# Reading an antibody interface on a DUF4160 protein

The binder covers a mixed surface on a DUF4160 domain-containing protein from Cytophagales: a helix rich in lysine and arginine, a patch of strands with hydrophobic side chains, and neighbouring loops that carry both kinds of charge. The structures and binding effects here all come from a model, and experiments might tell a different story.

Target sequence: MPRVLTIQGYIFYFFAADCAERAHMHVKKGDASGKLWIKPDIAVFYLKGFKQKEKRQLLKLAEENIAQLTEYWDAYCNN

Starting antibody Fv: VH: QVQLVQSGAEVKKPGSSVKVSCKASGGSFGEYTISWVRQAPGQGLEWMGGILALIDKTNYAQKFQGRVTITADESTSTAYMELSSLRSEDTAVYYCARRNSEAGALAFWGQGTLVTVSS VL: DIQMTQSPSSLSASVGDRVTITCRASQSIRNLLNWYQQKPGKAPKLLIYAAHILQSGVPSRFSGSGSGTDFTLTISSLQPEDFATYYCQQIYKYPLTFGQGTKVEIK

Structure prediction before any mutation:
């Protein structure tokens, strides 16, 4: 399980089996979890257990780091 | 279920501006991009831009950069598209549409707003 | 910008015919292609996303295939209600461009 980025308590990661799907990152913080599509831009698949402020924060962090998230996915999934 | 309801038809003079509203209901607002797509009479679909309201992030087609402004108001679950410096070729039906969560495809469409620009 | 070119621009077919519409991207878009149906005076309706996945409620006579640059929408047995204009759209890269459309007329 690659952990691509940990920032402000948010962990962005994906599973090796995920490479067959559209490019995405899982995100978690404590008991809250979600999944974000990363191409062509950040898009929510789901977010569970996050407060509205946390949703803003994690989306902003993902947007600011989208190049790193995408590069890691592409390199790992060889797509 | 997600519903998008747009403001009514408008008749505008060249050189003026129009602001079309798109009120969303039946789902989370702000987490999913709202796109604006227009269609001139007898013509195809043209993507204008979109907004991810929760972080106020916009993307515009270069053709409209400088003339279009897309905004959203989370408290009313409403997106807006304003097109300025109107010309007769801006006569079109303007749609708002929300992406689905699975693939980014425009699964939910407003009814369309006819904007007529007449000299 | 990624150009999306549909072929043909229009066609006429009989009820029961197999209809094939193609969409070509100017560069690879992987499987990030959607198909829409639009009837006169109505908003477009999503038919297929991710090149081949049927949207909920879409009849099984519709199917999509392709990846990379060449994509196909197939109607296996054309019905009277399938008179419409069909659009492909790429979502690989901004701006999210549509093809020019294919008008399907029933003979």
């Amino acid at each position: 399980m690659p952990r691509v980025l940990t920032i402000q308590g948010y962990i962005f990661y994906f599973f090796a089996a995920d490479c067959a799907e559209r490019a995405h990152m899982h995100v978690k913080k404590g008991d809250a979890s979600g999944k974000l599509w990363i191409k062509p831009d950040i898009a929510v698949f789901y977010l569970k257990g996050f407060k509205q402020k946390e949703k803003r924060q994690l989306l902003k962090l993902a947007e600011e780091n989208i190049a790193q998230l995408t590069e890691y996915w592409d390199a790992y999934c060889n797509n | 279920q997600v519903q998008l309801v747009q403001s009514g038809a408008e008749v505008k003079k060249p050189g003026s501006s129009v602001k079309v509203s798109c009120k969303a209901s039946g789902g989370s607002f702000g987490e999913y991009t709202i796109s604006w797509v227009r269609q001139a009479p007898g013509q195809g679909l043209e993507w204008m831009g979109g907004i991810l309201a929760l972080i106020d992030k916009t993307n515009y087609a270069q053709k409209f950069q400088g003339r279009v402004t897309i905004t959203a108001d989370e408290s009313t679950s409403t997106a807006y598209m304003e097109l300025s410096s109107l010309r007769s070729e801006d006569t079109a039906v303007y749609y708002c549409a929300r992406r689905n969560s699975e693939a980014g495809a425009l699964a939910f469409w407003g009814q369309g707003t006819l904007v007529t620009v007449s000299s | 910008d990624i150009q999306m070119t549909q072929s043909p621009s229009s066609l006429s077919a009989s009820v029961g015919d197999r209809v094939t519409i193609t969409c070509r991207a100017s560069q690879s878009i992987r499987n990030l292609l959607n198909w829409y149906q639009q009837k006169p005076g109505k908003a477009p309706k999503l038919l297929i996303y991710a090149a081949h996945i049927l949207q909920s409620g879409v009849p099984s006579r519709f199917s999509g295939s392709g990846s990379g640059t060449d994509f196909t929408l197939t109607i296996s047995s054309l019905q009277p209600e399938d008179f419409a204009t069909y659009y492909c759209q790429q979502i690989y890269k901004y701006p999210l461009t549509f093809g020019q459309g294919t008008k399907v007329e029933i003979k």

Binder residues are marked HC (heavy chain) or LC (light chain), and unmarked residues are the target's. Numbering is sequential along each chain and follows no antibody scheme. Each trial mutates the incumbent, the best design so far, and is compared with it.

## LC Y94W

LC Y94, in CDR-L3, rests against the loop residues P40 and D41. Does tryptophan here push affinity up or down?

Down, in the prediction. The model finds no reliable binding pose, so there are no new contacts to read. The larger ring may be too bulky for this spot.

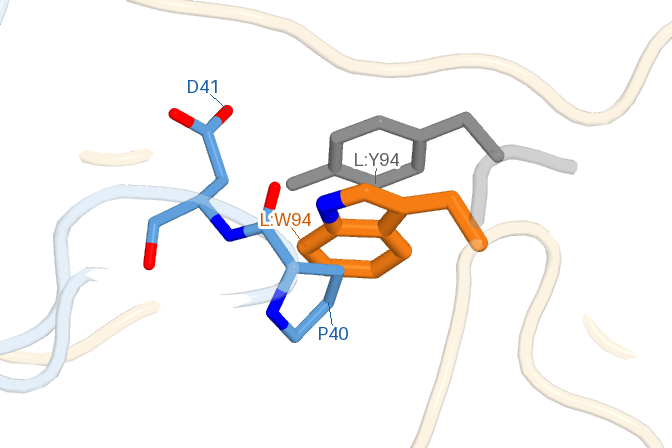
LC Y94W beside P40 and D41, with the old side chain gray, the new one orange and target residues blue. Only one of the repeated predictions is pictured each time, with dashes for its possible hydrogen bonds; the text follows the consensus of the predictions, so the two can differ.

## HC E102M

HC E102, in CDR-H3, only grazes R22, W37 and F45. What is the verdict on methionine?

Unfavourable, with weaker predicted binding and no dependable pose. Such faint contacts explain little, though the lost negative charge may have suited the nearby R22.

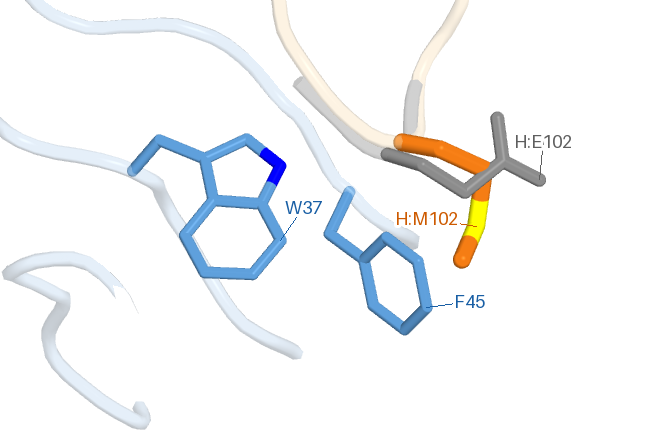
HC E102M near W37 and F45.

## HC L54Q/A103R

HC L54, in CDR-H2, lies against K55, R56 and L59 on the helix, and its backbone hydrogen-bonds to R56. The backbone of HC A103 bonds to R22. With glutamine and arginine in their places, does the binder become less sticky?

Yes, far less sticky by prediction, and the model cannot place it with confidence. Glutamine may weaken the hydrophobic packing, and arginine may repel R22. Either or both could be responsible.

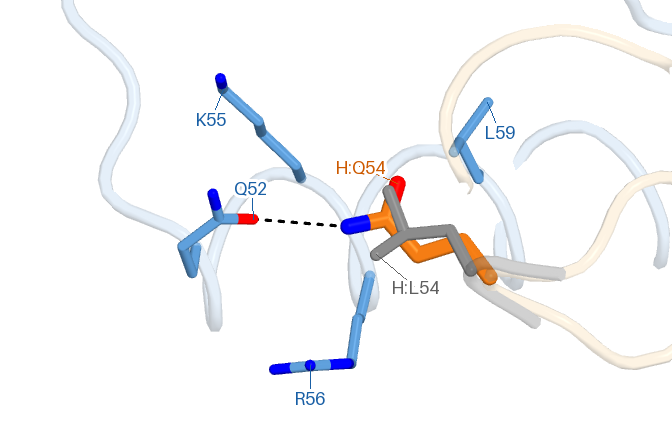
HC L54Q with Q52, K55, R56 and L59.

## HC I55E/A103G

HC I55 sits on L59, K60 and E63, while HC A103 has its backbone bond to R22. True or false: changing them to glutamate and glycine alters binding very little.

False; predicted binding deteriorates sharply, again without a trustworthy pose. Glutamate could clash electrostatically with E63, and glycine could loosen CDR-H3, but the trial cannot separate these effects.

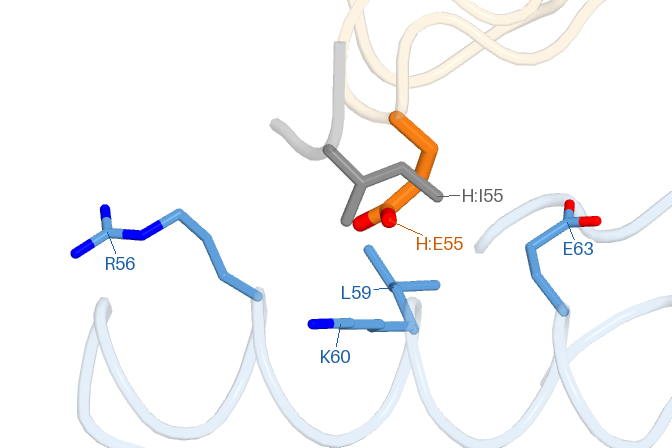
HC I55E with R56, L59, K60 and E63.

## HC S101A

HC S101, in CDR-H3, leans on F45 and hydrogen-bonds to W37 through its backbone. Does alanine improve binding, or is it a liability?

It improves predicted binding, and HC S101A joins the incumbent. Both contacts survive, and LC R30 no longer sits close to the like-charged K39. The serine hydroxyl seems dispensable, and a small nonpolar side chain probably suits the ring of F45 better.

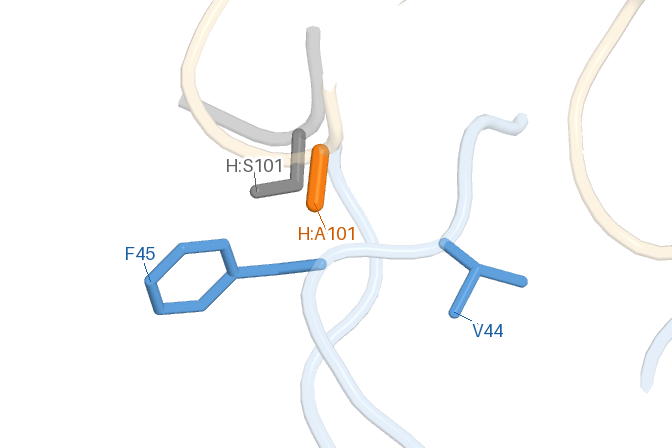
HC S101A beside V44 and F45.

## LC Y92K

LC Y92, in CDR-L3, just brushes P40. Does the binder bind better with lysine here?

No, it is predicted to bind worse. Lysine brushes P40 just as lightly, so the contacts offer no explanation. Added positive charge may be unwelcome near a loop that carries K39.

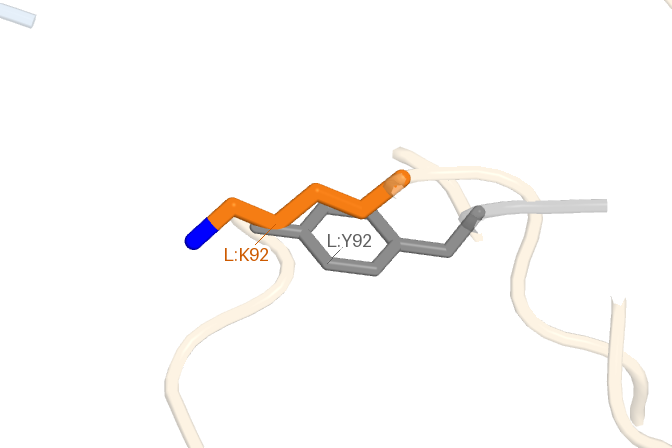
LC Y92K, with no target residue close enough to draw.

## HC Y32K/A101I

HC Y32, in CDR-H1, rests on V44, and HC A101 contacts W37 and F45. Do lysine and isoleucine, respectively, move affinity up or down?

Down, according to the model. The lysine finds no steady partner, and the isoleucine keeps F45 but loses the backbone bond to W37. HC R99 also leaves A43 and V44 and approaches R22, while HC K57 loses its salt bridge with D41. A branched side chain may push CDR-H3 off the strands, although the missing tyrosine could matter as much.

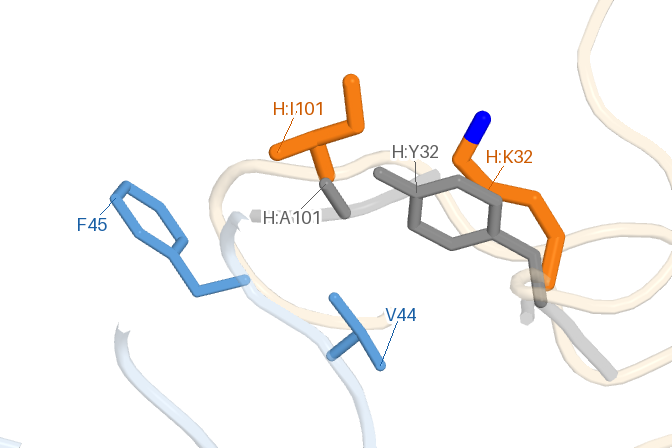
HC Y32K/A101I with V44 and F45.

## HC L54F

In the incumbent, HC L54 packs against K55 and L59 and keeps its backbone bond to R56. How does phenylalanine fare?

Unfavourably, with weaker computed binding. The ring spreads across Q52, K55, R56 and L59, but the backbone bond disappears. The extra bulk probably shifts the loop, costing more than the broader packing returns.

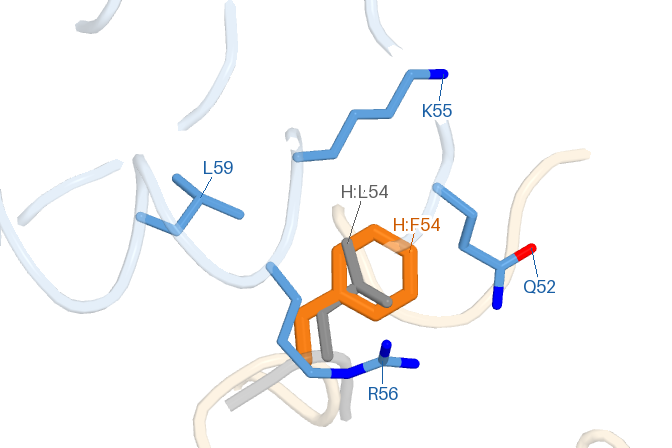
HC L54F against Q52, K55, R56 and L59.

## LC I91D

LC I91, in CDR-L3, makes only glancing contact with P40. Does aspartate make the binder less sticky?

No, it is predicted to become stickier, and LC I91D is carried forward. The aspartate forms a salt bridge with R22, a plausible source of the gain. HC E31 also picks up V44 and HC I55 picks up R56. The improvement comes even though HC K57 loses D41 and HC R99 trades A43 and V44 for a place near R22.

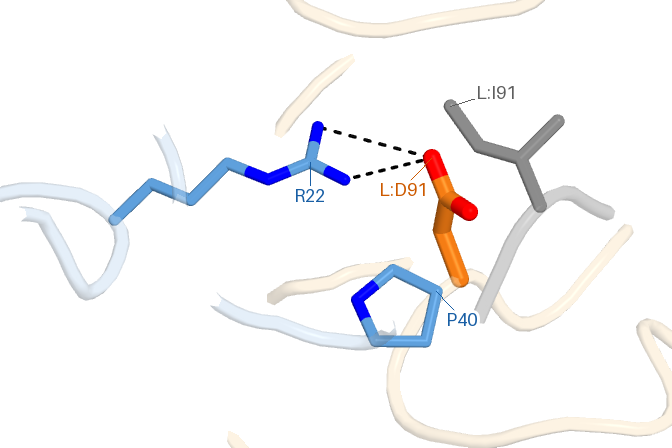
LC I91D with R22 and P40.

## LC D91P

LC D91 now pairs with R22. True or false: proline here makes little difference to binding.

False; modelled binding falls steeply. Proline only skims R22 and P40, and the added packing by HC E31 and HC I55 is lost, though HC K57 regains D41. Removing the charge is a likely cause, and proline may also distort the loop.

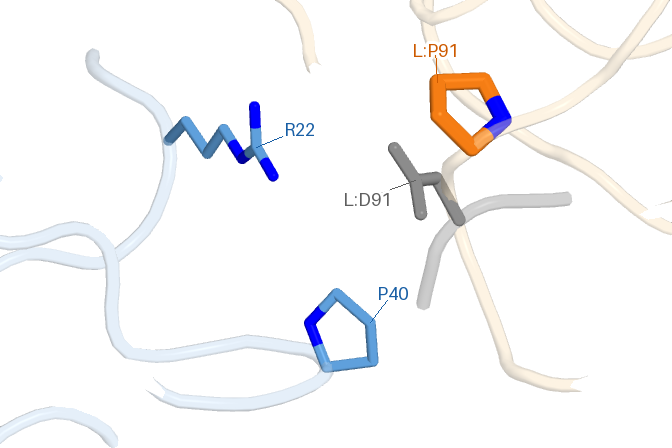
LC D91P with R22 and P40.

## LC L32G

LC L32, in CDR-L1, packs against R22. Is glycine an improvement or a liability?

Neither; the prediction is about neutral, and the incumbent stays. Glycine hardly reaches R22. Meanwhile HC R99 regains A43, and LC R30 moves away from K39 and N79. The leucine's packing seems either minor or offset by these shifts.

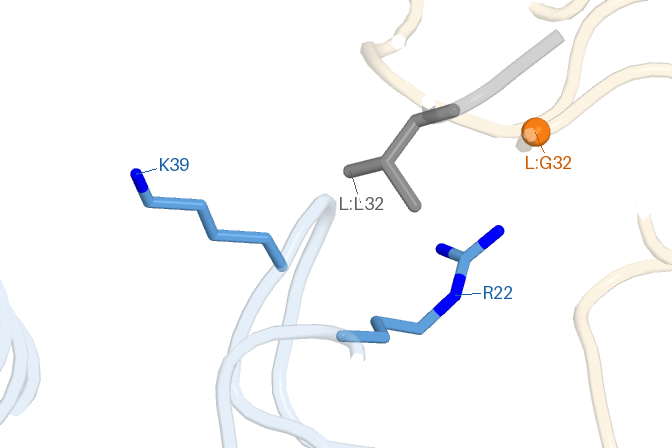
LC L32G near R22 and K39.

## LC D91Y

LC D91 still holds its salt bridge with R22. Does the binder bind better with tyrosine in its place?

No, far worse in the model. Tyrosine packs on R22, and new polar contacts form elsewhere with D41, V44 and A20, but HC E31 and HC I55 again lose their added packing. Since aspartate outperforms isoleucine, proline and tyrosine, its negative charge near R22 probably matters more than contact area.

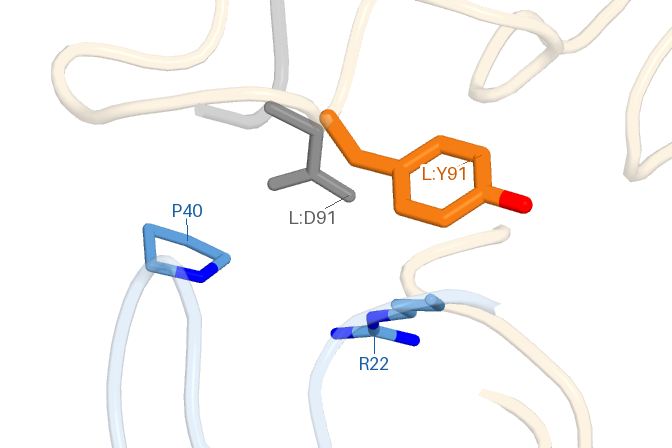
LC D91Y with R22 and P40.

## HC G104N/LC Y92N

HC G104, in CDR-H3, hydrogen-bonds to R22 through its backbone, and LC Y92 by now lies against K39. Does asparagine at both positions raise or lower affinity?

It raises predicted affinity, and both mutations enter the incumbent. HC N104 packs on W37 and hydrogen-bonds to the backbone of K39, while LC N92 only grazes K39 and P40. R22 gains a backbone bond from HC E102 and packing from LC Y49 and LC A50. HC R99 and LC R30 move clear of R22 and K39, respectively, though HC E31 loses V44. The new contacts of HC N104 are suggestive, but the credit belongs to the pair.

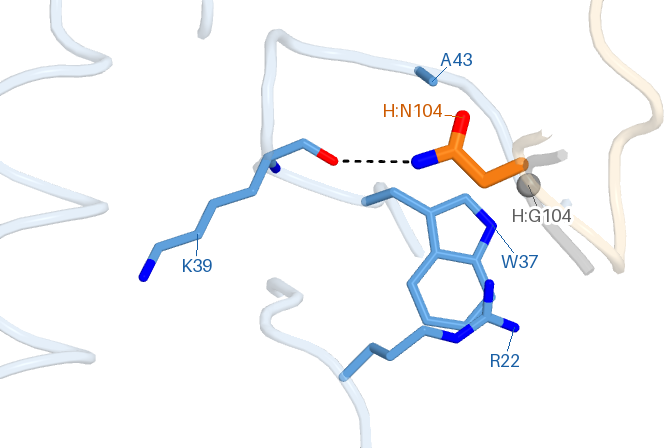
HC G104N with R22, W37, K39 and A43.

## HC Y32H/LC Y94L

HC Y32 now has only slight contact with V44, and LC Y94 rests on P40 and D41. What is the verdict on histidine and leucine, respectively?

Neutral. Predicted binding is about unchanged, and neither mutation is kept. Each new residue touches what its predecessor did. Salt bridges appear from HC R99 to D41 and from LC D91 to R22, while HC N59 loses D41 and both HC E102 and LC Y49 lose contacts with R22. These exchanges may roughly cancel.

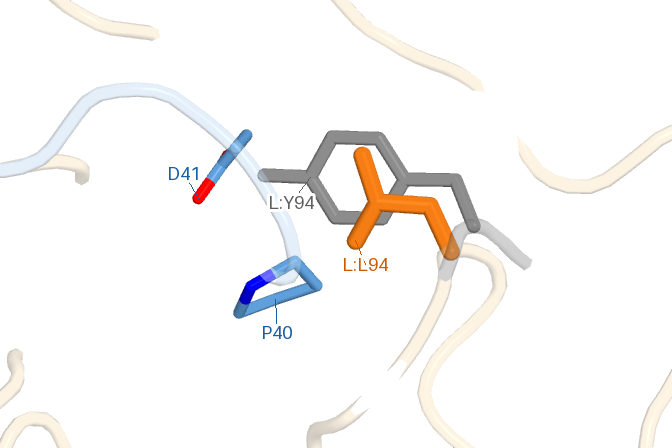
LC Y94L beside P40 and D41.

## LC R30D

LC R30, in CDR-L1, hydrogen-bonds to N78 and to the backbone of C19. Does aspartate leave the binder less sticky?

No, it is predicted to be about equally sticky, so the incumbent stands. Aspartate gives up those bonds for a salt bridge with K39, apparently an even trade.

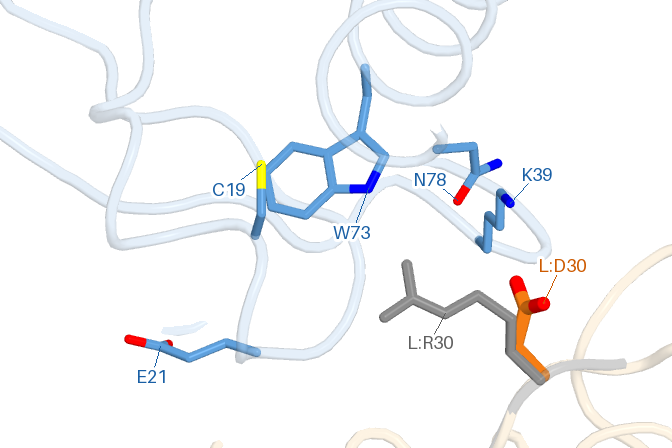
LC R30D with C19, E21, K39, W73 and N78.

## What the predictions favor

The best design carries HC S101A/G104N and LC I91D/Y92N. It is predicted to bind far better than the starting antibody, with a confidently modelled interface.

Final sequence: VH: QVQLVQSGAEVKKPGSSVKVSCKASGGSFGEYTISWVRQAPGQGLEWMGGILALIDKTNYAQKFQGRVTITADESTSTAYMELSSLRSEDTAVYYCARRNAEANALAFWGQGTLVTVSS VL: DIQMTQSPSSLSASVGDRVTITCRASQSIRNLLNWYQQKPGKAPKLLIYAAHILQSGVPSRFSGSGSGTDFTLTISSLQPEDFATYYCQQDNKYPLTFGQGTKVEIK

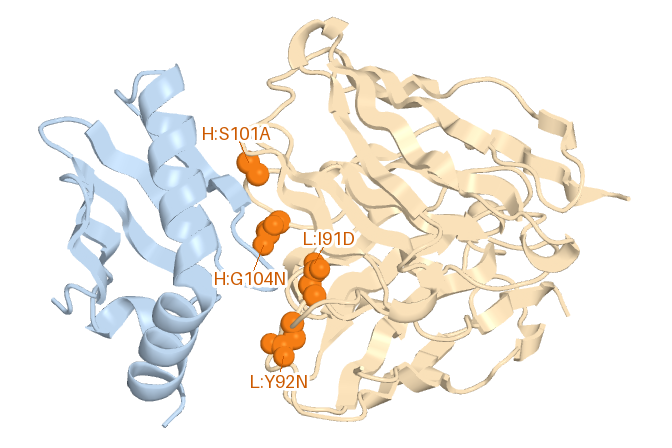
The final complex, with the target pale blue, the binder pale orange and the side chains that differ from the start as orange spheres.

On the helix, the predictions favor medium-sized aliphatic residues at HC 54 and HC 55, packed around L59. Salt bridges flank them, from HC E31 to K55, HC E74 to R56 and HC K57 to E63, although no trial mutates these residues.

Around W37 and F45, the model prefers a small nonpolar residue at HC 101 that preserves the backbone bond to W37. HC E102 and HC A103 hold R22 through their backbones. Asparagine at HC 104 reaches W37 and K39, and is favored together with asparagine at LC 92.

Near R22 and P40, the preferred residue at LC 91 is aspartate. Its salt bridge is absent from the final model, where it packs on P40, so the benefit may come from general charge complementarity. LC 30 and LC 32 tolerate the changes tried, as do HC 32 and LC 94 when changed together to histidine and leucine.

The predictions argue against larger rings at HC 54 and LC 94, methionine at HC 102, lysine at LC 92, and proline or tyrosine at LC 91. With less certainty, because the evidence comes from paired mutations, they also discourage polar residues at HC 54 and HC 55, lysine at HC 32, added bulk at HC 101, and arginine or glycine at HC 103.